Tuning an antibody against cytochrome c oxidase assembly factor 6

The starting design is an antibody Fv, modelled lying across a loop and the neighbouring helices of cytochrome c oxidase assembly factor 6 from the yeast family Saccharomycetaceae.

Target sequence: MGLFSFDGGKKESQPPNTRSQRKLCWESRDAFFQCLDKADILDAMDPKNSKSIKSHCKVENEKFEENCAHSWIKYFKEKRVIDFKREQTIKRIEQEAKQRERNQ

Starting design: VH: QVQLVQSGAEVKKPGASVKVSCKASGYTFTGYYIHWVRQAPGQGLEWMGRINPKFDVTKYAPRLQDRVTMTRDTSTSTVYMELSSLRSEDTAVYYCARSELFPYSLDYWGQGTTVTVSS VL: DVVMTQSPLSLPVTLGQPASISCKSSQSLYRRFFGNTLNWFQQRPGQSPRRLIYEASYRDSGVPDRFSGSGSGTDFTLKISRVEAEDVGVYYCMQNRQLPLTFGQGTRLEIK

Backbone model:
């Protein structure tokens, strides 16, 4: 029958968006974002950073964009900035609270 | 509370080097940048550079990049600024200042270190 | 580099009267997610600079309500609604849109 010659034996029939593919996407995302941290880049979608990203994080960016769906790439890049701003606000509030408590 | 405490005043001759320290306390040292800003007598403020103490990554003002070096010691929460080949126009008060990682707003300042360069 | 221009450079003011300081940048200070990247600092005689305003209009903790910042893009203003004796000093604007960080020339506020 066709089972013996079925190319599925050599290649997984998993869709591109499987659990293994998602893990690869997330690992590639994390590697790219760590590169951005070291290169002092926050907003990967700001055109002002394009040259620096290509200069310092080209490989990581290419793997991230290759391993993730385009909609998720945009989402993660935006979320990175939003999350950073939120965390920064929390740190300011906590620091101000500590200062006020010591001054009482 | 956030504090930046700098080393004491220095008197140097032209051609020498000076190394000023800035000890940070009251916050997570590696979570913020430290910048150096100087002020010549009767003059305004000039940014010299900054260090990311987490990754030991620096950026310097282009005018000074050949003469300035910034380092840090995470075990003592201390940043150092060294300025070499001193000239009389390097006479100034040198401040360290903290910023969040983005944007670079200088929220806490050290008390300043007077460096006098005289022949 | 972004050039910051303050006016006036000298500002004598009567106690209890308002004061206004202008700061203009050579390019827009707007930054996505961070707004207008403009700061105001006060340096009292013999002291280190102290941040008063960040993101053009947000007062730092412990800064009196009489200080307010406004403006956007390239044109910014620091206002003191009622000047007090403790307000004597030099006021600087600073852009943090990009490195190098650059300051205005300073405005010396004095009581006349």
């Amino acid at each position: 029958m066709g089972l013996f010659s079925f190319d599925g034996g050599k290649k997984e029939s998993q869709p591109p968006n499987t659990r293994s593919q998602r893990k690869l996407c997330w690992e590639s995302r994390d590697a790219f974002f760590q590169c951005l941290d070291k290169a002092d880049i926050l907003d990967a979608m700001d055109p002002k950073n394009s040259k620096s990203i290509k200069s310092h994080c080209k490989v990581e960016n290419e793997k991230f964009e290759e391993n993730c769906a385009h909609s998720w790439i945009k989402y993660f890049k935006e979320k990175r900035v939003i999350d950073f701003k939120r965390e920064q606000t929390i740190k300011r509030i906590e620091q101000e609270a500590k200062q006020r408590e010591r001054n009482q | 509370q956030v504090q930046l405490v700098q080393s004491g005043a220095e008197v140097k001759k032209p051609g020498a080097s000076v190394k000023v320290s800035c000890k940070a306390s009251g916050y997570t040292f590696t979570g913020y940048y430290i910048h150096w800003v100087r002020q010549a007598p009767g003059q305004g403020l000039e940014w010299m550079g900054r260090i990311n103490p987490k990754f030991d990554v620096t950026k310097y003002a282009p005018r000074l990049q050949d003469r300035v070096t910034m380092t840090r010691d995470t075990s003592t929460s201390t940043v150092y600024m060294e300025l070499s080949s001193l000239r009389s126009e390097d006479t100034a008060v040198y401040y360290c200042a903290r910023s969040e990682l983005f944007p670079y707003s200088l929220d806490y300042w050290g008390q300043g270190t007077t460096v006098t360069v005289s022949s | 580099d972004v050039v910051m221009t303050q006016s006036p450079l000298s500002l004598p003011v009567t106690l209890g009267q308002p004061a206004s300081i202008s700061c203009k940048s050579s390019q827009s200070l707007y930054r996505r997610f961070f707004g207008n990247t403009l700061n105001w600092f006060q340096q009292r005689p013999g002291q280190s600079p102290r941040r008063l305003i960040y993101e053009a209009s947000y007062r730092d903790s412990g800064v009196p309500d009489r200080f307010s910042g406004s403006g956007s893009g390239t044109d910014f203003t620091l206002k003191i609604s009622r000047v007090e004796a403790e307000d004597v000093g030099v006021y600087y604007c600073m852009q943090n849109r990009q490195l190098p960080l650059t300051f205005g020339q300073g405005t010396r506020l004095e009581i006349k």

Binder residues are marked HC (heavy chain) or LC (light chain), and unmarked residues belong to the target. Numbering runs sequentially along each chain, not by an antibody scheme. Every structure and outcome here comes from computation rather than measurement.

At the centre, HC Phe102 rests against Asp40, Ile41, Leu42 and Phe84. HC Tyr33 and HC Tyr104 hydrogen-bond to Asp40, which also forms a salt bridge with HC Arg50. Along the target's long helix, HC Glu100 pairs with Arg92 and LC Phe33 leans on Val81 and Ile82. LC Arg97 sits close to the similarly charged Lys48.

Each step changes the best design so far, called the parent.

1. With HC N52H and HC F102I, the predicted interaction loses much of its strength. In the parent, HC Asn52 grazes Asp37 and Asp40, while HC Phe102 covers the patch around Leu42 and Phe84. A branched isoleucine may replace that flat ring poorly, but the variant has no reliable pose to inspect.

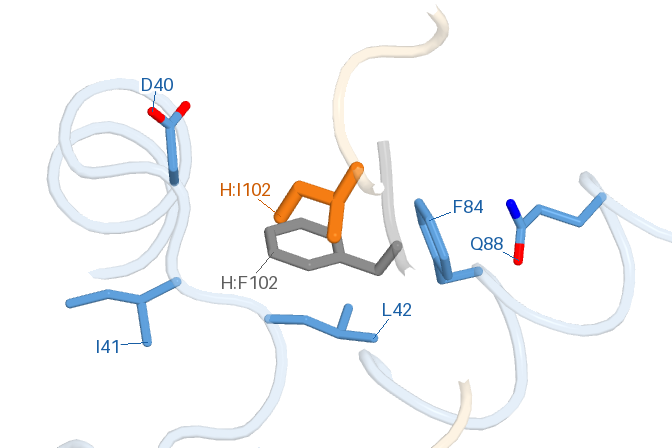
HC F102I beside target Asp40, Ile41, Leu42 and Phe84, with the old side chain gray, the new one orange and target residues blue. Each close-up shows one of several predicted models, with close polar atoms joined by dashes; the text goes by what most predictions agree on, which may be fewer bonds.

2. HC F102Y and HC P103S are expected to raise affinity greatly. Tyrosine keeps the ring's packing and adds a hydrogen bond to Asp37. The serine gives up proline's faint contact with Gln88, and the hydrogen bonds from the HC 102 backbone to Gln88 and from LC Gln98 to Lys48 disappear. The new hydroxyl is a plausible source of the gain, though removing proline may also let the loop settle. This variant becomes the parent.

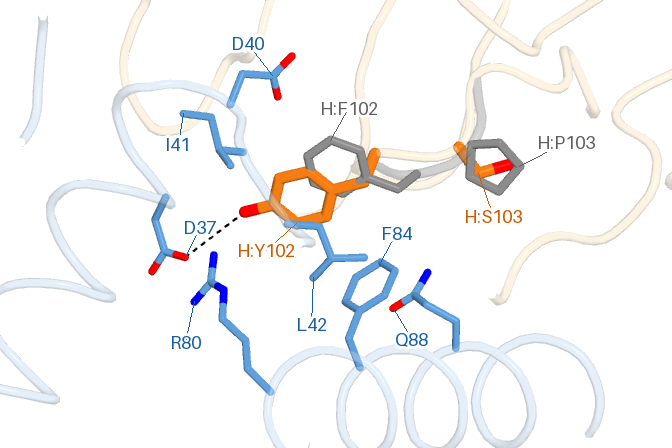
HC F102Y and HC P103S with target Asp37, Asp40, Leu42, Phe84 and Gln88.

3. Predicted affinity following LC R32W and LC R97Q turns out lower. In this parent LC Arg32 forms a salt bridge with Asp43, which tryptophan only brushes. Glutamine removes the positive charge near Lys48 but also loses the packing there. Any relief from repulsion seems too small to cover these losses.

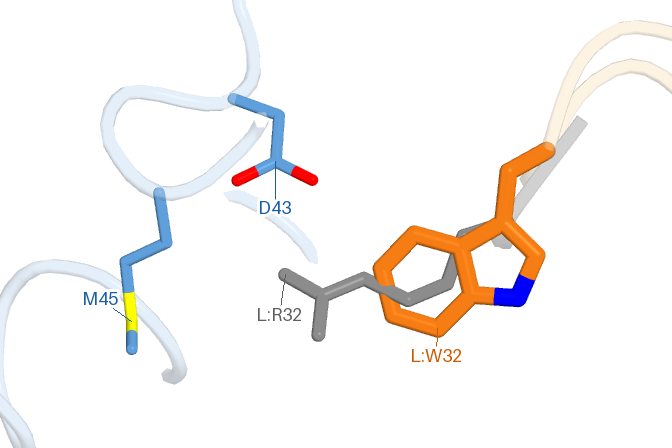
LC R32W with target Asp43 and Met45.

4. The modelled interaction of the HC G31E and HC Y102Q variant loses strength against the parent. Glutamate turns a marginal contact with Lys91 into a salt bridge. Glutamine hydrogen-bonds to Asp40 and the Leu42 backbone, but gives up the Asp37 bond and the packing on Asp40 and Ile41. The new polar contacts apparently cannot replace what tyrosine provides.

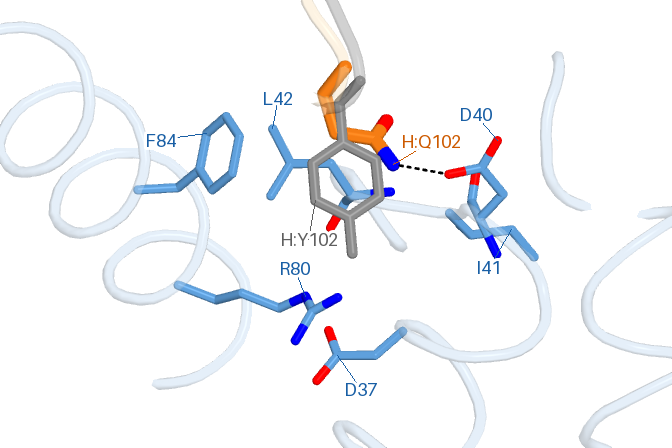
HC Y102Q with target Asp37, Asp40, Ile41, Leu42 and Phe84.

5. HC Y102T and LC R32N are expected to lower affinity sharply. The variant cannot be placed on the target with confidence. Threonine is probably too short to span the tyrosine's site, and neutral asparagine cannot keep the salt bridge to Asp43.

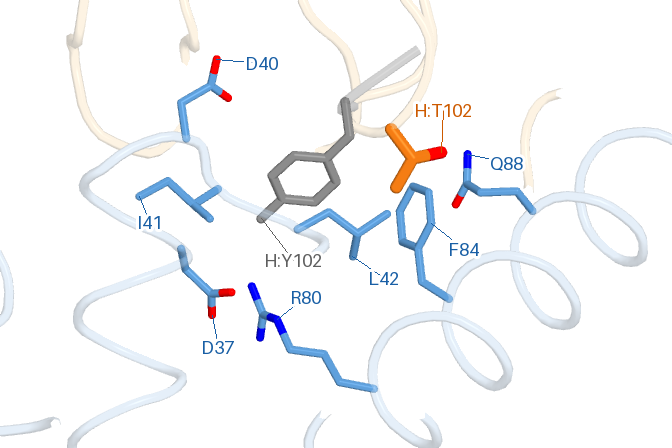
HC Y102T laid onto the parent's pose, with target Asp37, Asp40, Leu42 and Phe84.

6. Computed affinity after HC E100K and HC Y102F turns out far lower. Phenylalanine keeps the central packing but drops the Asp37 bond. Lysine loses glutamate's contacts with Gln88 and Arg92 and finds no lasting partner, plausibly because Arg92 repels it. Either change could contribute.

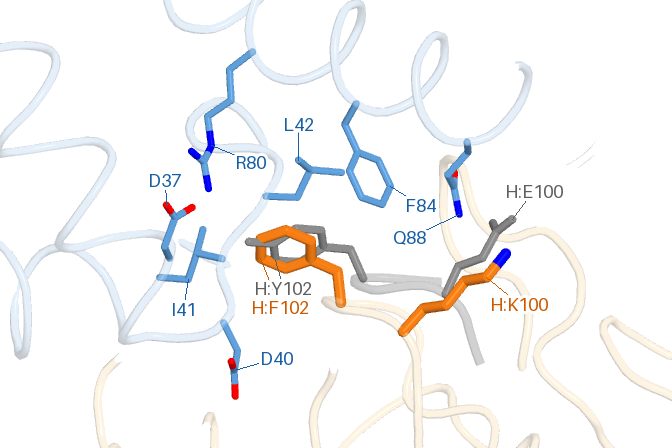
HC Y102F and HC E100K with target Asp37, Leu42, Phe84 and Gln88.

7. With HC F55N and HC E100H, the predicted interaction is much weaker than the parent's. HC Phe55 lies against Asp37 and Lys38 in the parent, and HC Glu100 pairs with Arg92. No dependable pose emerges, so lost packing surface and lost negative charge are only likely explanations.

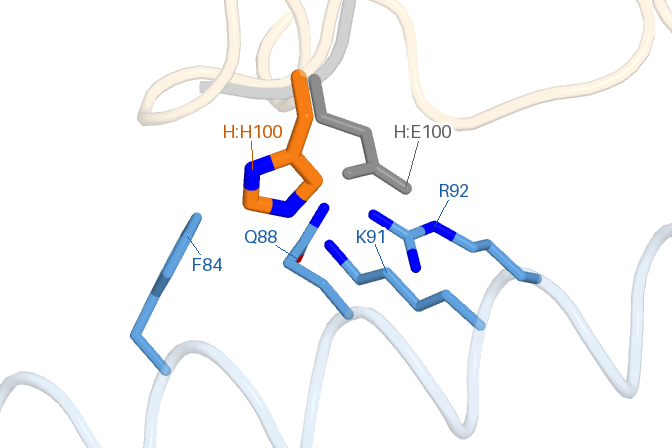
HC E100H laid onto the parent's pose, with target Gln88, Lys91 and Arg92.

8. HC R98S and LC Q27D are expected to lower affinity. Serine loses arginine's hydrogen bond to Gln95. Aspartate turns a glancing contact with Lys48 into a salt bridge, while LC Gln98 regains its bond to Lys48 and LC Phe33 its packing on Ile82. Those gains fall short, which suggests that the arginine matters, through its contact or by supporting its loop.

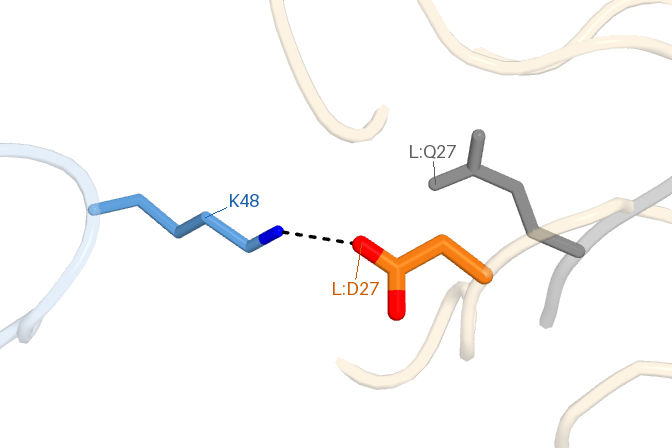
LC Q27D with target Lys48.

9. Predicted affinity following HC Y32R and HC Y102P comes out far lower. The new contacts are uncertain because the pose is. Proline lacks tyrosine's aromatic ring and hydroxyl, and it constrains the backbone. HC Tyr32 only skims Lys91 and Gln95, but arginine there could bring like charges together.

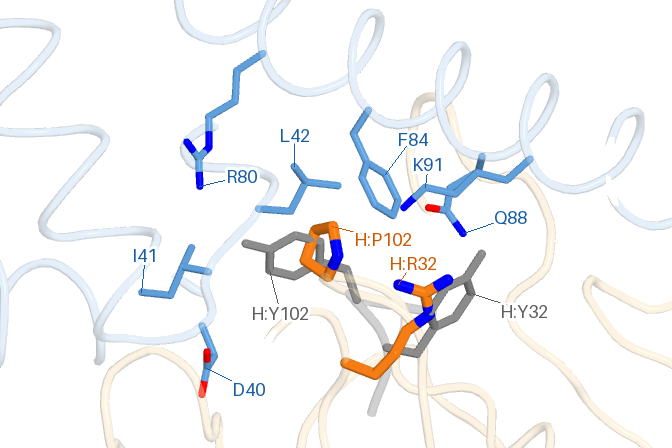
HC Y102P and HC Y32R with target Asp40, Leu42, Phe84 and Lys91.

10. The modelled interaction of the HC Y102H and LC S61Q variant keeps about the parent's strength. Histidine preserves the ring packing without the Asp37 bond. Where serine has no steady contact, glutamine bonds to the Glu96 backbone and packs against Glu96 and Gln99. Among other shifts, HC Asn52 replaces HC Tyr104 as a hydrogen-bond partner of Asp40. Gains and losses may cancel, and the parent stays.

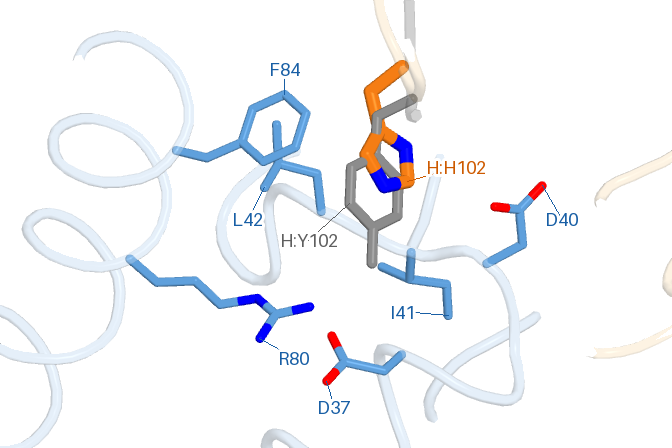
HC Y102H with target Asp37, Asp40, Ile41, Leu42 and Phe84.

11. HC F55D and HC Y102L are expected to cut affinity severely. No trustworthy pose is available, but the chemistry suggests problems at both sites. Aspartate replaces a packing ring with a negative charge near Asp37, and leucine, though hydrophobic, offers neither tyrosine's flat face nor its hydrogen bond.

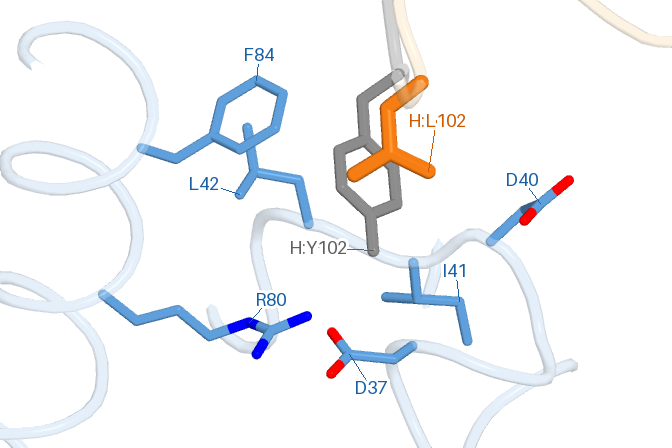
HC Y102L with target Asp37, Asp40, Leu42 and Phe84.

12. Computed affinity after LC Y54I and LC Q98V turns out lower. Isoleucine loses tyrosine's light touch on Arg92, while valine packs against Lys48 more than glutamine does. Other contacts appear, including a hydrogen bond from LC Gln27 to Lys48 and a salt bridge from LC Arg32 to Glu78. The contacts do not explain the decline.

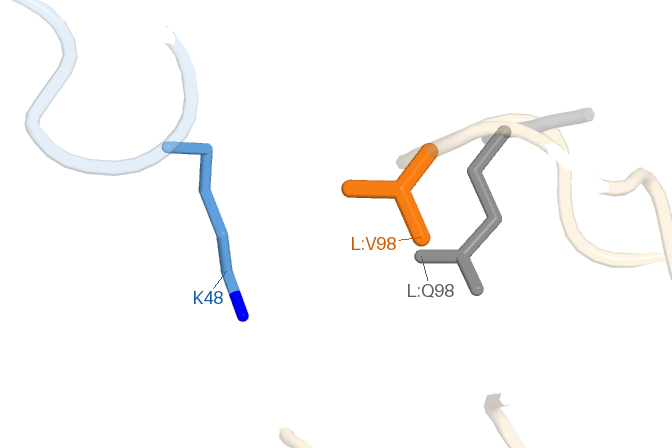
LC Q98V with target Lys48.

13. With LC F33L and LC R97Y, the predicted interaction gains strength over the parent. Leucine keeps the Val81 packing and the backbone hydrogen bond to Lys85, and also reaches Asp43. Tyrosine lies against Lys48 without arginine's charge, which probably eases repulsion. Elsewhere, HC Val57 meets Lys38 and HC Lys59 forms a salt bridge with Asp40. The credit cannot be divided, and both changes pass into the new parent.

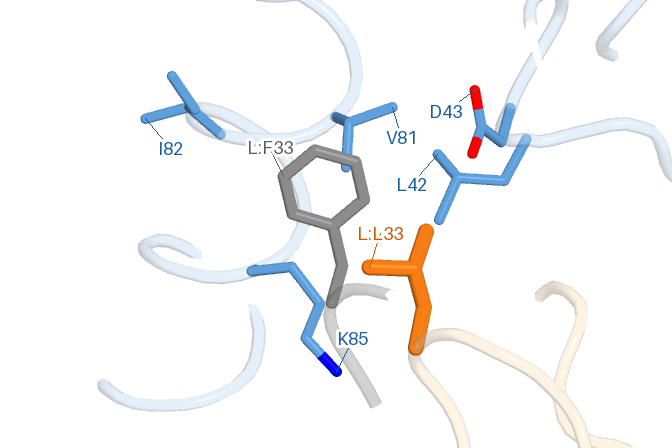
LC F33L with target Asp43, Val81 and Lys85.

14. HC R50L and HC Y102W are expected to lower affinity steeply. Leucine cannot keep arginine's salt bridge to Asp40. Tryptophan may be too bulky for a site where tyrosine now bonds to both Asp37 and Arg80. Without a reliable pose, both explanations remain inferences.

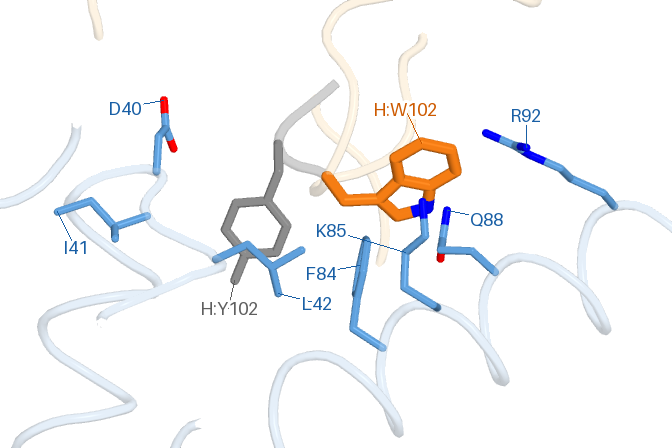
HC Y102W laid onto the parent's pose, with target Asp40, Leu42, Phe84 and Gln88.

15. Predicted affinity following HC E100R and LC Y97V turns out far lower. The pairing with Arg92 gives way to a salt bridge with Glu94, and the binder shifts on the target. Valine loses the Lys48 packing, HC Tyr33 stops packing against Asp40, and HC Gln1 leaves Arg102. The new salt bridge seems a poor trade for this disruption.

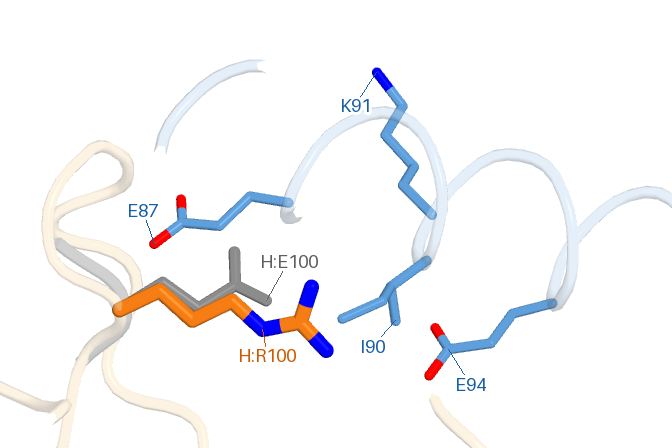
HC E100R with the parent laid onto the new pose, beside target Glu87, Lys91 and Glu94.

16. The modelled interaction of the HC Y102H and HC Y104R variant loses a great deal of strength. Histidine keeps the packing but bonds to Asp40 instead of Asp37 and Arg80. Arginine trades tyrosine's hydrogen bond and packing on Asp40 for a salt bridge, while HC Lys59 loses its own. Since histidine is tolerated in step 10, crowded positive charge around Asp40 is a suspect, although that step has a different parent and partner change.

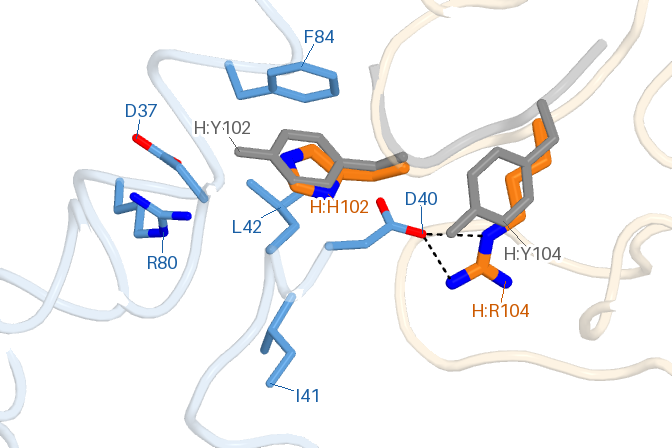
HC Y102H and HC Y104R with target Asp37, Asp40, Arg80 and Phe84.

17. HC E100R and HC L101Y are expected to reduce affinity greatly. The variant finds no convincing pose. The charge facing Arg92 is again reversed, and tyrosine may fit poorly where the smaller leucine rests on Phe84.

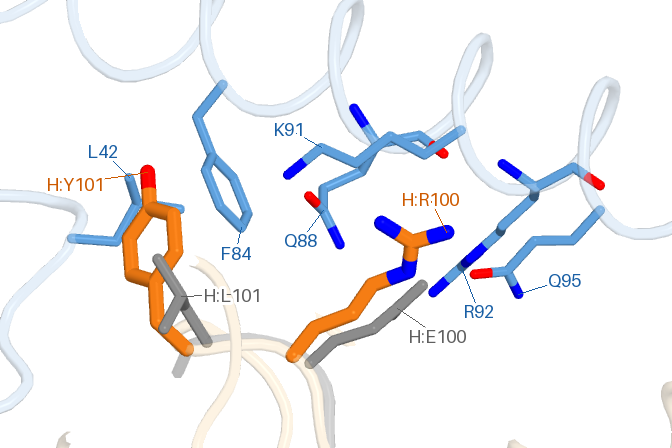
HC L101Y and HC E100R laid onto the parent's pose, with target Phe84, Gln88 and Arg92.

18. Computed affinity after HC E100R and LC L33F comes out far lower. The changes remove the glutamate that pairs with Arg92 and the leucine that touches Asp43 and Val81, and the resulting pose is uncertain. Earlier parents carry LC Phe33, so the charge reversal is the likelier main cause.

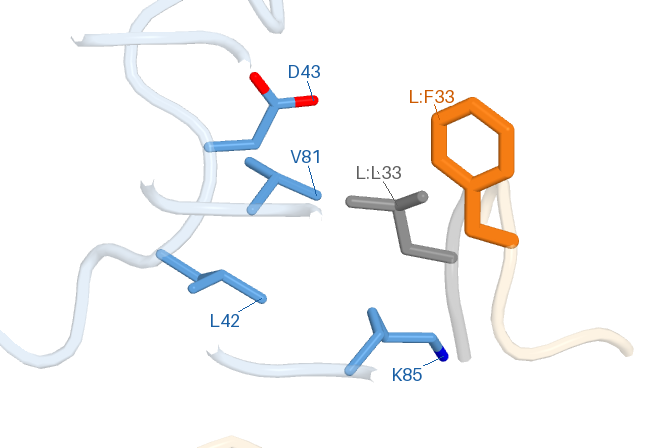
LC L33F laid onto the parent's pose, with target Asp43, Val81 and Lys85.

The best design overall comes from step 13. It carries HC F102Y, HC P103S, LC F33L and LC R97Y, has a confidently modelled interface, and is predicted to bind far better than the start.

Final design: VH: QVQLVQSGAEVKKPGASVKVSCKASGYTFTGYYIHWVRQAPGQGLEWMGRINPKFDVTKYAPRLQDRVTMTRDTSTSTVYMELSSLRSEDTAVYYCARSELYSYSLDYWGQGTTVTVSS VL: DVVMTQSPLSLPVTLGQPASISCKSSQSLYRRLFGNTLNWFQQRPGQSPRRLIYEASYRDSGVPDRFSGSGSGTDFTLKISRVEAEDVGVYYCMQNYQLPLTFGQGTRLEIK

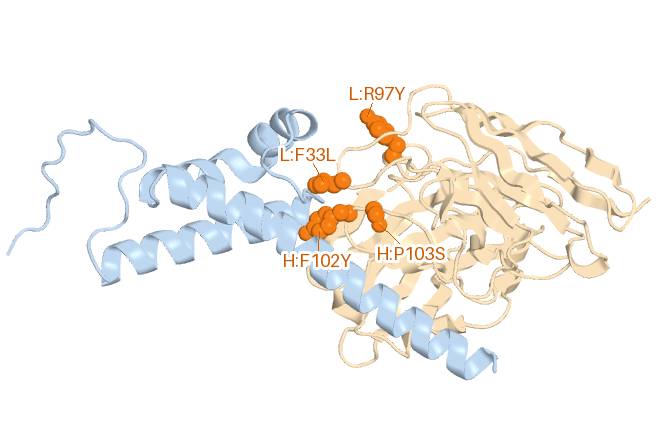
The whole final complex, with the target pale blue, the binder pale orange and side chains that differ from the start as orange spheres.

Because the changes come in pairs, lessons about single positions are inferences. At the centre, the predictions favor a medium-sized aromatic ring at HC 102 against Ile41, Leu42 and Phe84, ideally a tyrosine that reaches Asp37 and Arg80, with serine beside it at HC 103. Around Asp40 they favor hydrogen bonds from HC Tyr33 and HC Tyr104, and positive charge from HC Arg50 and HC Lys59.

Farther out, they favor an acid at HC 100 facing Arg92, a ring at HC 55 against Asp37 and Lys38, and arginines at HC 98 and LC 32 for Gln95 and Asp43 respectively. Leucine at LC 33 and an uncharged tyrosine at LC 97 do well together.

The predictions argue against positive charge at HC 100, against non-aromatic or oversized side chains at HC 102, and against giving up established contacts to win a new salt bridge.